# Mutating a nanobody against a thioesterase

Target thioesterase: MDDLERVEVTDIRVPYRDIDMTGRLHNAAYLAYAETALSHFWRYRPPLEDEPHFQATKIEIRFHEPLRLDDRARMTVTIDKIGGKSIGFNVLIEKDKTLCAEIEVIWAACASETGEPVRLPEDIRDWLYGYLK

Starting nanobody: QVQLVESGGGLVQAGGSLRLSCAASGRTSGTYVTGWFRQAPGKERDIVAAIILFRDETYYADSVKGRFTISRDNAKNTVYLQMNSLKPEDTAVYYCNAGISLDKVLSGYGSWGQGTQVTVSS

The predicted pose of the binder on its target:
């Protein structure tokens, strides 16, 4: 289908270097995969001249079915919540129509120069609504 | 543990419509796949329809294709079954079943609700 054209979807084949001693995807690799998917998604945001700085304020991983060597992990980015000054992402990691993990990531918007909390730009809010969970 | 509560059943004349709801509470991550089953008296529970979270992927039994539509409202953690053009053969207790794997939900290995009665009269 058109997997390469979906900005909210990222696929990774689990490599040997990411496997722990029990034969399962290392816990830290789940976060790395989720952040890879977020980076891919965020690249396609609306362009702005005075874009706020975004920083993570919370990350939570809930594990379900384990991933193993050579599994095709699919990450899907959705928006759980759009706050006035924050974005709540949810990253699902699945294989073969089975849920493997859910990762919540919350970003706060801050002024680039002062670090003060700022309101989400309207163009970004409008774009995010298309991916609301 | 996820808890599932079905509602929307009742008595309806043939040709009529009903909308069933499967509301999830508790640990709702276990509703990645949600399926509807039905059990007529003296029969086994049979898969009717299933839906996967965040995918444009649904399953329908041949006997209900074109008449039933499964959908999901993620904000309410609720899965719906819209049943149109109902026939007396659709009379059954309807159950929802949910889990993290399509294959296991389609085989009835997920978590079950209590069921809701649908009766279609001639």
């Amino acid at each position: 289908m058109d997997d390469l054209e979906r900005v909210e979807v990222t696929d990774i084949r689990v490599p040997y270097r990411d496997i722990d001693m029990t034969g399962r995807l290392h816990n830290a690799a789940y976060l790395a995969y989720a952040e890879t998917a977020l980076s891919h998604f965020w690249r396609y945001r609306p362009p702005l001249e005075d874009e706020p700085h975004f920083q993570a304020t919370k990350i939570e991983i809930r594990f379900h079915e384990p991933l193993r060597l050579d599994d095709r992990a699919r990450m899907t980015v959705t928006i759980d919540k759009i706050g006035g000054k924050s974005i709540g992402f949810n990253v699902l990691i699945e294989k073969d129509k089975t849920l493997c993990a859910e990762i919540e990531v919350i970003w706060a918007a801050c002024a680039s120069e002062t670090g003060e909390p700022v309101r989400l730009p309207e163009d970004i809010r409008d774009w995010l609504y298309g991916y609301l969970k | 543990q996820v808890q599932l509560v079905e509602s929307g059943g009742g008595l309806v004349q043939a040709g009529g419509s009903l909308r069933l709801s499967c509301a999830a509470s508790g640990r709702t991550s276990g509703t990645y796949v949600t399926g509807w089953f039905r059990q007529a008296p003296g029969k086994e529970r049979d898969i009717v329809a299933a839906i996967i979270l965040f995918r444009d992927e649904t399953y329908y039994a041949d006997s209900v294709k074109g008449r039933f539509t499964i959908s999901r409202d993620n904000a309410k953690n609720t899965v719906y079954l819209q049943m149109n053009s109902l026939k007396p053969e659709d009379t059954a207790v309807y159950y929802c079943n949910a889990g993290i794997s399509l294959d296991k939900v389609l085989s009835g290995y997920g978590s079950w609700g209590q069921g809701t009665q649908v009766t279609v009269s001639s």

The target site comprises Arg62, Thr76, Thr78, Leu92, Glu94, Thr98, Leu99 and Glu102 on strands, and His64, Glu65, Lys97 and Lys133 in loops. Numbering runs sequentially along each chain, without an antibody scheme, and all mutations are in the binder. Every structure and binding effect here is computed, not measured.

## Step 1: Y32M

Q: In CDR1, Tyr32 hydrogen-bonds to target Glu94 and lies against it, Lys97, Thr98 and Leu99. Is the predicted effect of Y32M on affinity positive, negative or null?

A: Strongly negative, with no reliable binding position. Methionine lacks the ring and hydroxyl that probably anchor this patch.

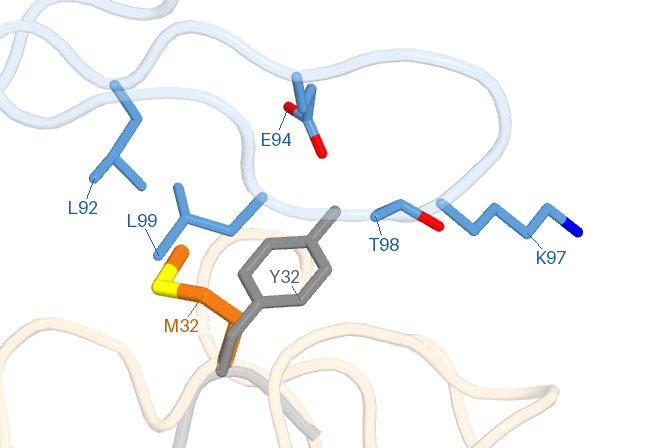
Y32M overlaid on the earlier pose near target Glu94 and Leu99, with the old side chain gray, the new orange and target residues blue. Here and below, any dashes link polar atoms that lie close in one sampled model; only those that persist from model to model count as bonds in the text.

## Step 2: Y32D, I100Y and S101L

Q: Tyr32, partner of target Glu94, changes alongside two CDR3 residues. Ile100 touches target His64 and hydrogen-bonds backbone to backbone with Leu99, while Ser101 hydrogen-bonds to target Thr98. Do these mutations hurt predicted binding?

A: Yes, badly, and the complex becomes uncertain. Asp32 may repel target Glu94, but no single mutation can be blamed.

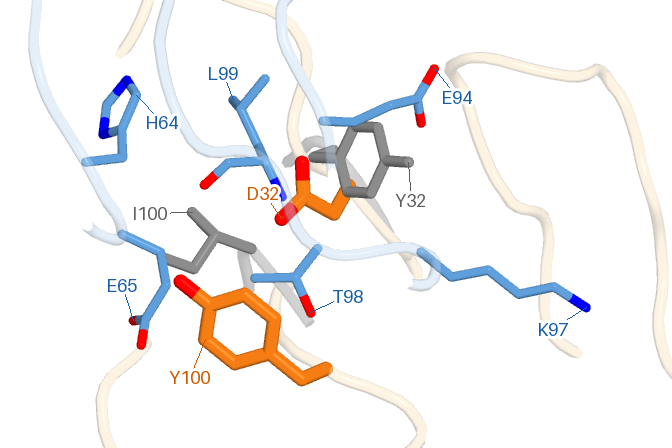
I100Y and Y32D overlaid on the earlier pose near target His64, Glu94 and Leu99.

## Step 3: L102W

Q: In CDR3, Leu102 rests against target Lys97, their backbones hydrogen-bonded. Is the L102W variant expected to hold on as well as before?

A: Yes, and even better, so it becomes the running best. Trp102 keeps both interactions, while binder Phe54 loses contact with target Lys133. These contacts do not explain the gain.

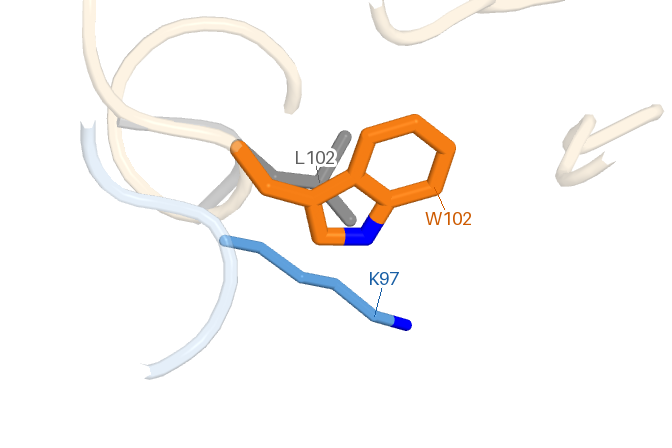
L102W beside target Lys97.

## Step 4: Y32T

Q: Threonine replaces Tyr32, which bonds to target Glu94 and covers Lys97 through Leu99. Is predicted binding tighter, looser or the same?

A: Much looser, with no dependable placement. A hydroxyl alone seems insufficient without tyrosine's reach and broad ring.

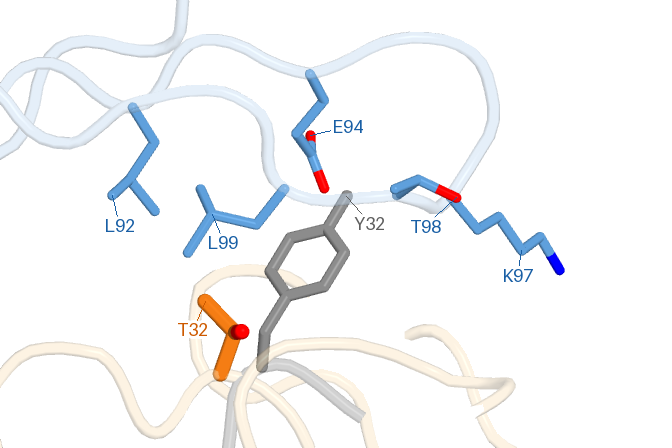
Y32T near target Glu94, Lys97, Thr98 and Leu99.

## Step 5: E57A

Q: In CDR2, Glu57 lies against target Lys97 and forms a salt bridge with it. Is the computed effect of E57A on affinity positive, negative or null?

A: Strongly negative, and no convincing complex emerges. Alanine removes the charge, suggesting that the salt bridge matters.

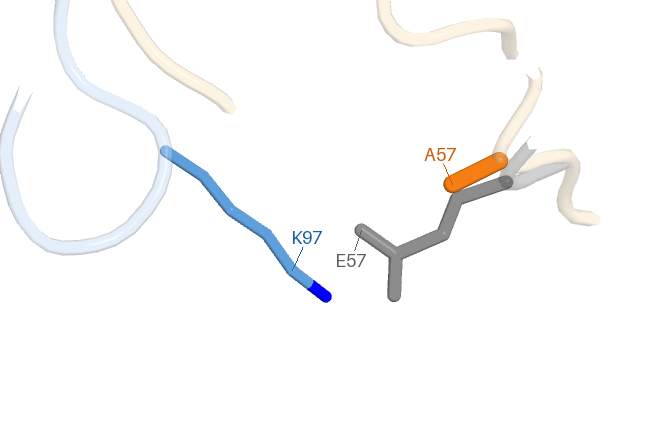
E57A overlaid on the earlier pose beside target Lys97.

## Step 6: Y32K, I100F and S101Q

Q: Binder Tyr32, Ile100 and Ser101 hydrogen-bond to target Glu94, Leu99 and Thr98, respectively. Does this triple mutation hurt modelled binding?

A: Yes, severely, leaving the binder's position unresolved. Losing Tyr32 could suffice, as in steps 1 and 4, although the other mutations may contribute.

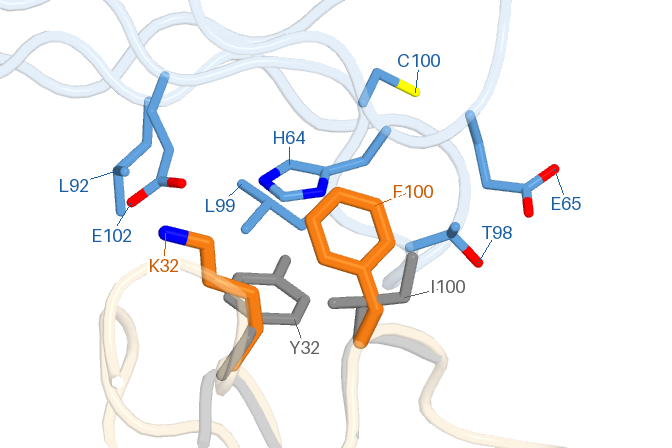
Y32K and I100F overlaid on the earlier pose near target His64, Thr98 and Leu99.

## Step 7: R27E, L53W and W102D

Q: Arg27 in CDR1 sits near the like-charged target Arg62, Leu53 in CDR2 grazes target Leu92, and Trp102 rests against target Lys97. Is this variant predicted to hold on as well as the running best?

A: No, far less well, with no clear docking position. Added bulk at 53 or lost packing at 102 might outweigh a better charge match at 27, but the effects cannot be separated.

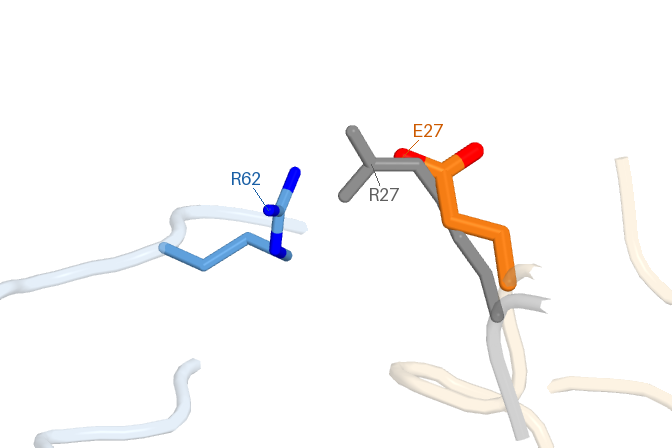
R27E overlaid on the earlier pose beside target Arg62.

## Step 8: V33E

Q: In CDR1, Val33 only brushes target Lys97. What is the predicted verdict on V33E: tighter, looser or the same binding?

A: Much looser, without a trustworthy pose. So light a contact hardly explains this; perhaps the new charge disturbs the binder around Tyr32.

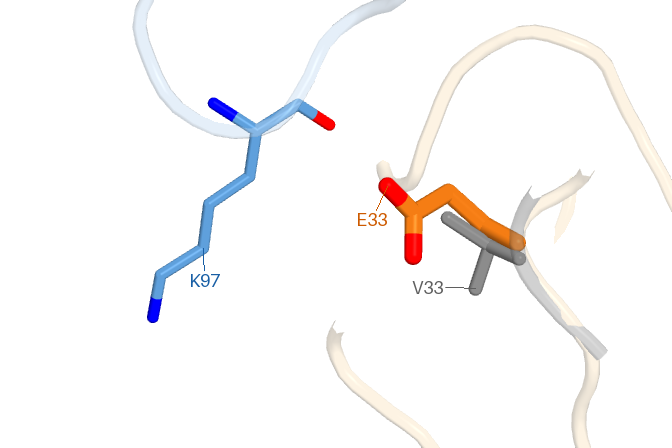
V33E overlaid on the earlier pose beside target Lys97.

## Step 9: S29G

Q: In CDR1, Ser29 hydrogen-bonds to target Glu102. Is the predicted effect of S29G on affinity positive, negative or null?

A: Essentially null, and serine stays. Gly29 bonds to target Glu102 through its backbone, which may make the side chain dispensable. Binder Ser101 loses its hydrogen bond to target Thr98.

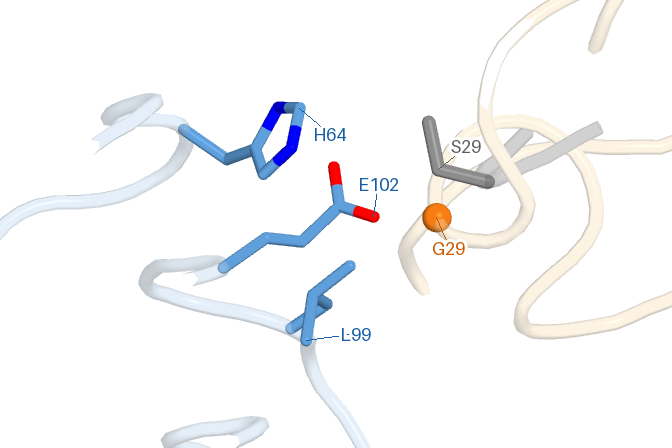
S29G near target His64, Leu99 and Glu102.

## Step 10: R27V

Q: Binder Arg27 places a positive charge near target Arg62. Does R27V hurt predicted binding?

A: No, it is essentially unchanged, and arginine stays. Val27 only skims target Arg62, so the like charges apparently cost little.

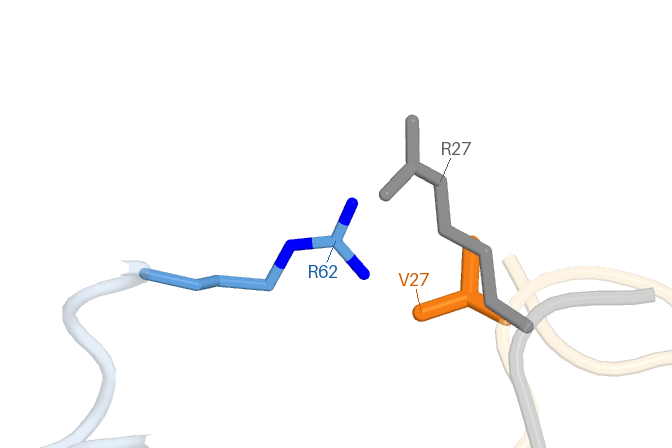
R27V beside target Arg62.

## Step 11: I52K

Q: In CDR2, Ile52 presses against target Lys97. Is the I52K variant expected to hold on as well as before?

A: No, far less well, and its placement becomes uncertain. The hydrocarbon stem of target Lys97 probably prefers a nonpolar neighbour, and another lysine could add repulsion.

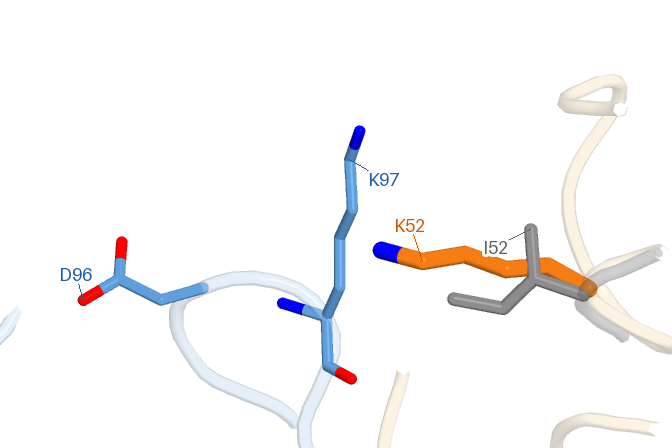
I52K overlaid on the earlier pose near target Asp96 and Lys97.

## Step 12: I100R

Q: Binder Ile100 contacts target His64 and Leu99, sharing a backbone hydrogen bond with the latter. Does I100R make computed binding tighter, looser or the same?

A: Looser. Arg100 keeps the backbone bond and the His64 contact and gains a salt bridge to target Glu65, but stops packing against Leu99. Binder Phe54 also loses contact with target Thr78. The new charge pair may not repay the lost hydrophobic fit.

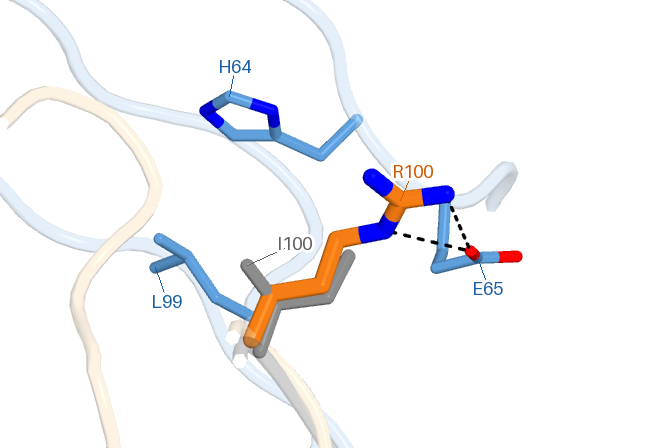
I100R near target His64, Glu65 and Leu99.

## Step 13: F54L

Q: In CDR2, Phe54 lies across target Thr76, Thr78 and Leu92. Is the predicted effect of F54L on affinity positive, negative or null?

A: Positive, and F54L joins L102W in the running best. Leu54 still meets target Thr76 and Leu92, though not Thr78. A smaller hydrophobic side chain may sit more comfortably on these strands.

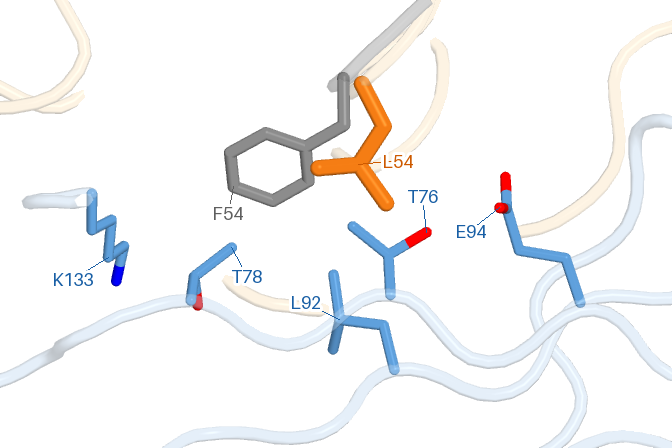
F54L near target Thr76, Thr78 and Leu92.

## Step 14: W102L

Q: Binder Trp102 leans on target Lys97 and bonds to its backbone. Does restoring leucine hurt predicted binding?

A: Yes, greatly, so tryptophan stays. Leu102 keeps both interactions, and binder Leu54 gains contact with target Thr78. However, binder Arg27 loses its packing against target Arg62, and binder Arg55 its hydrogen bond to the backbone of target Asp96. Tryptophan may help seat the other loops in this design.

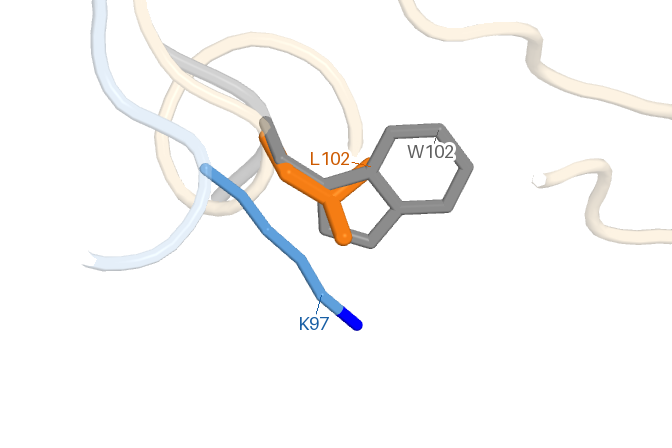
W102L beside target Lys97.

## Step 15: I52Q

Q: Neutral, polar glutamine replaces Ile52, which rests against target Lys97. Is this variant predicted to hold on as well as before?

A: No, far less well, with no reliable arrangement. Together with I52K, this suggests that avoiding positive charge is not enough: isoleucine's shape or nonpolar surface matters.

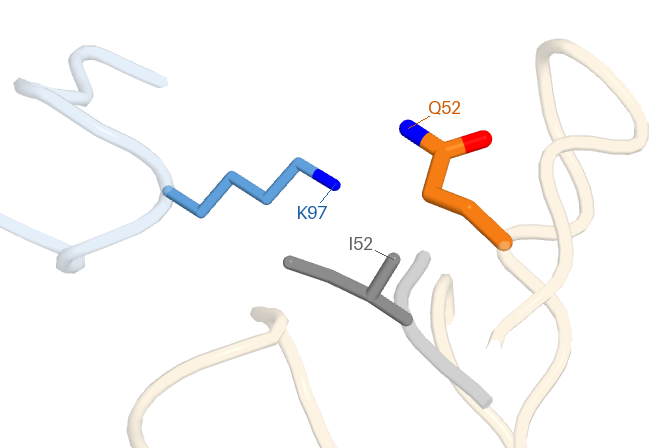
I52Q beside target Lys97.

## Step 16: T31V, T34M and D56G

Q: Thr31 and Thr34 in CDR1 and Asp56 in CDR2 make no lasting target contact. Do these mutations make predicted binding tighter, looser or the same?

A: Tighter, and all three enter the running best, still without steady target contact. Binder Ser29 now touches and hydrogen-bonds to target Arg62, and the backbone of binder Gly30 bonds to target Glu102. Binder Arg27 and Ile100 stop packing against target Arg62 and Leu99, respectively, and binder Arg55 loses its bond to target Asp96. The loops may have resettled, but no one mutation earns the credit.

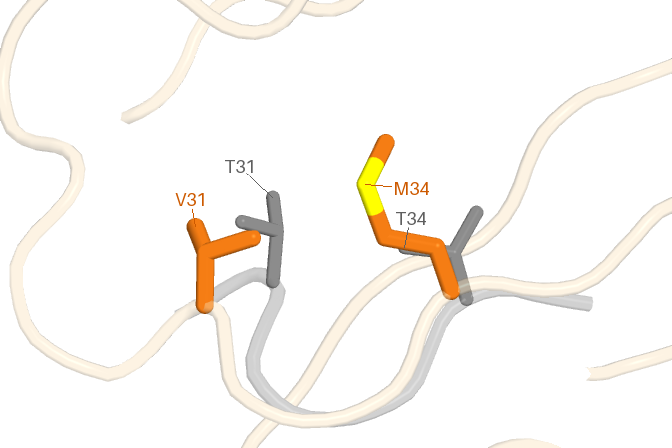
T31V and T34M, with no target residue close enough to draw.

## Step 17: W102L

Q: In the new running best, Trp102 still contacts target Lys97 and bonds to its backbone. Is the predicted effect of W102L on affinity positive, negative or null here?

A: About null, and tryptophan stays. Leu102 keeps both interactions. The contrast with step 14 suggests that the three intervening mutations reduce the binder's reliance on tryptophan.

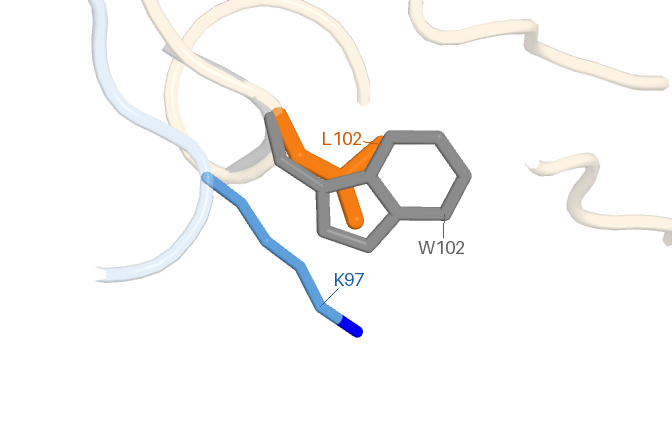
W102L beside target Lys97.

## The resulting design

The overall best carries T31V, T34M, F54L, D56G and L102W. It is predicted to bind far better than the start, with a confidently modelled interface.

Final nanobody: QVQLVESGGGLVQAGGSLRLSCAASGRTSGVYVMGWFRQAPGKERDIVAAIILLRGETYYADSVKGRFTISRDNAKNTVYLQMNSLKPEDTAVYYCNAGISWDKVLSGYGSWGQGTQVTVSS

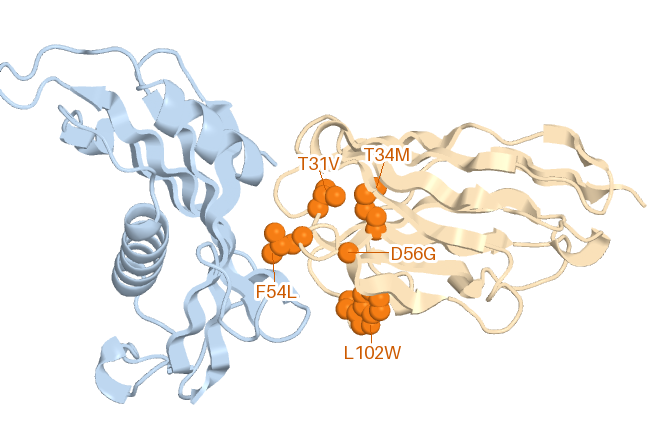
The final complex, with the target pale blue, the binder pale orange and side chains that differ from the start as orange spheres.

## What this target wants

The predictions favor a binder that grips the target from Glu94 to Leu99. Binder Tyr32 supplies a ring across this stretch and a hydrogen bond to target Glu94, which also pairs with binder Arg55. Around target Lys97, the binder does best with nonpolar Ile52, acidic Glu57 and Trp102, although tryptophan's advantage over leucine depends on the surrounding sequence.

Binder positions 100 and 102 add backbone hydrogen bonds. Isoleucine is favored over arginine at 100, and leucine over phenylalanine at 54. Positions 27 and 29 tolerate the single mutations tried, and changes outside the contact surface can help as a group.

The predictions argue against removing the binder's Tyr32 or Glu57, making position 52 polar, or placing an acid at 33.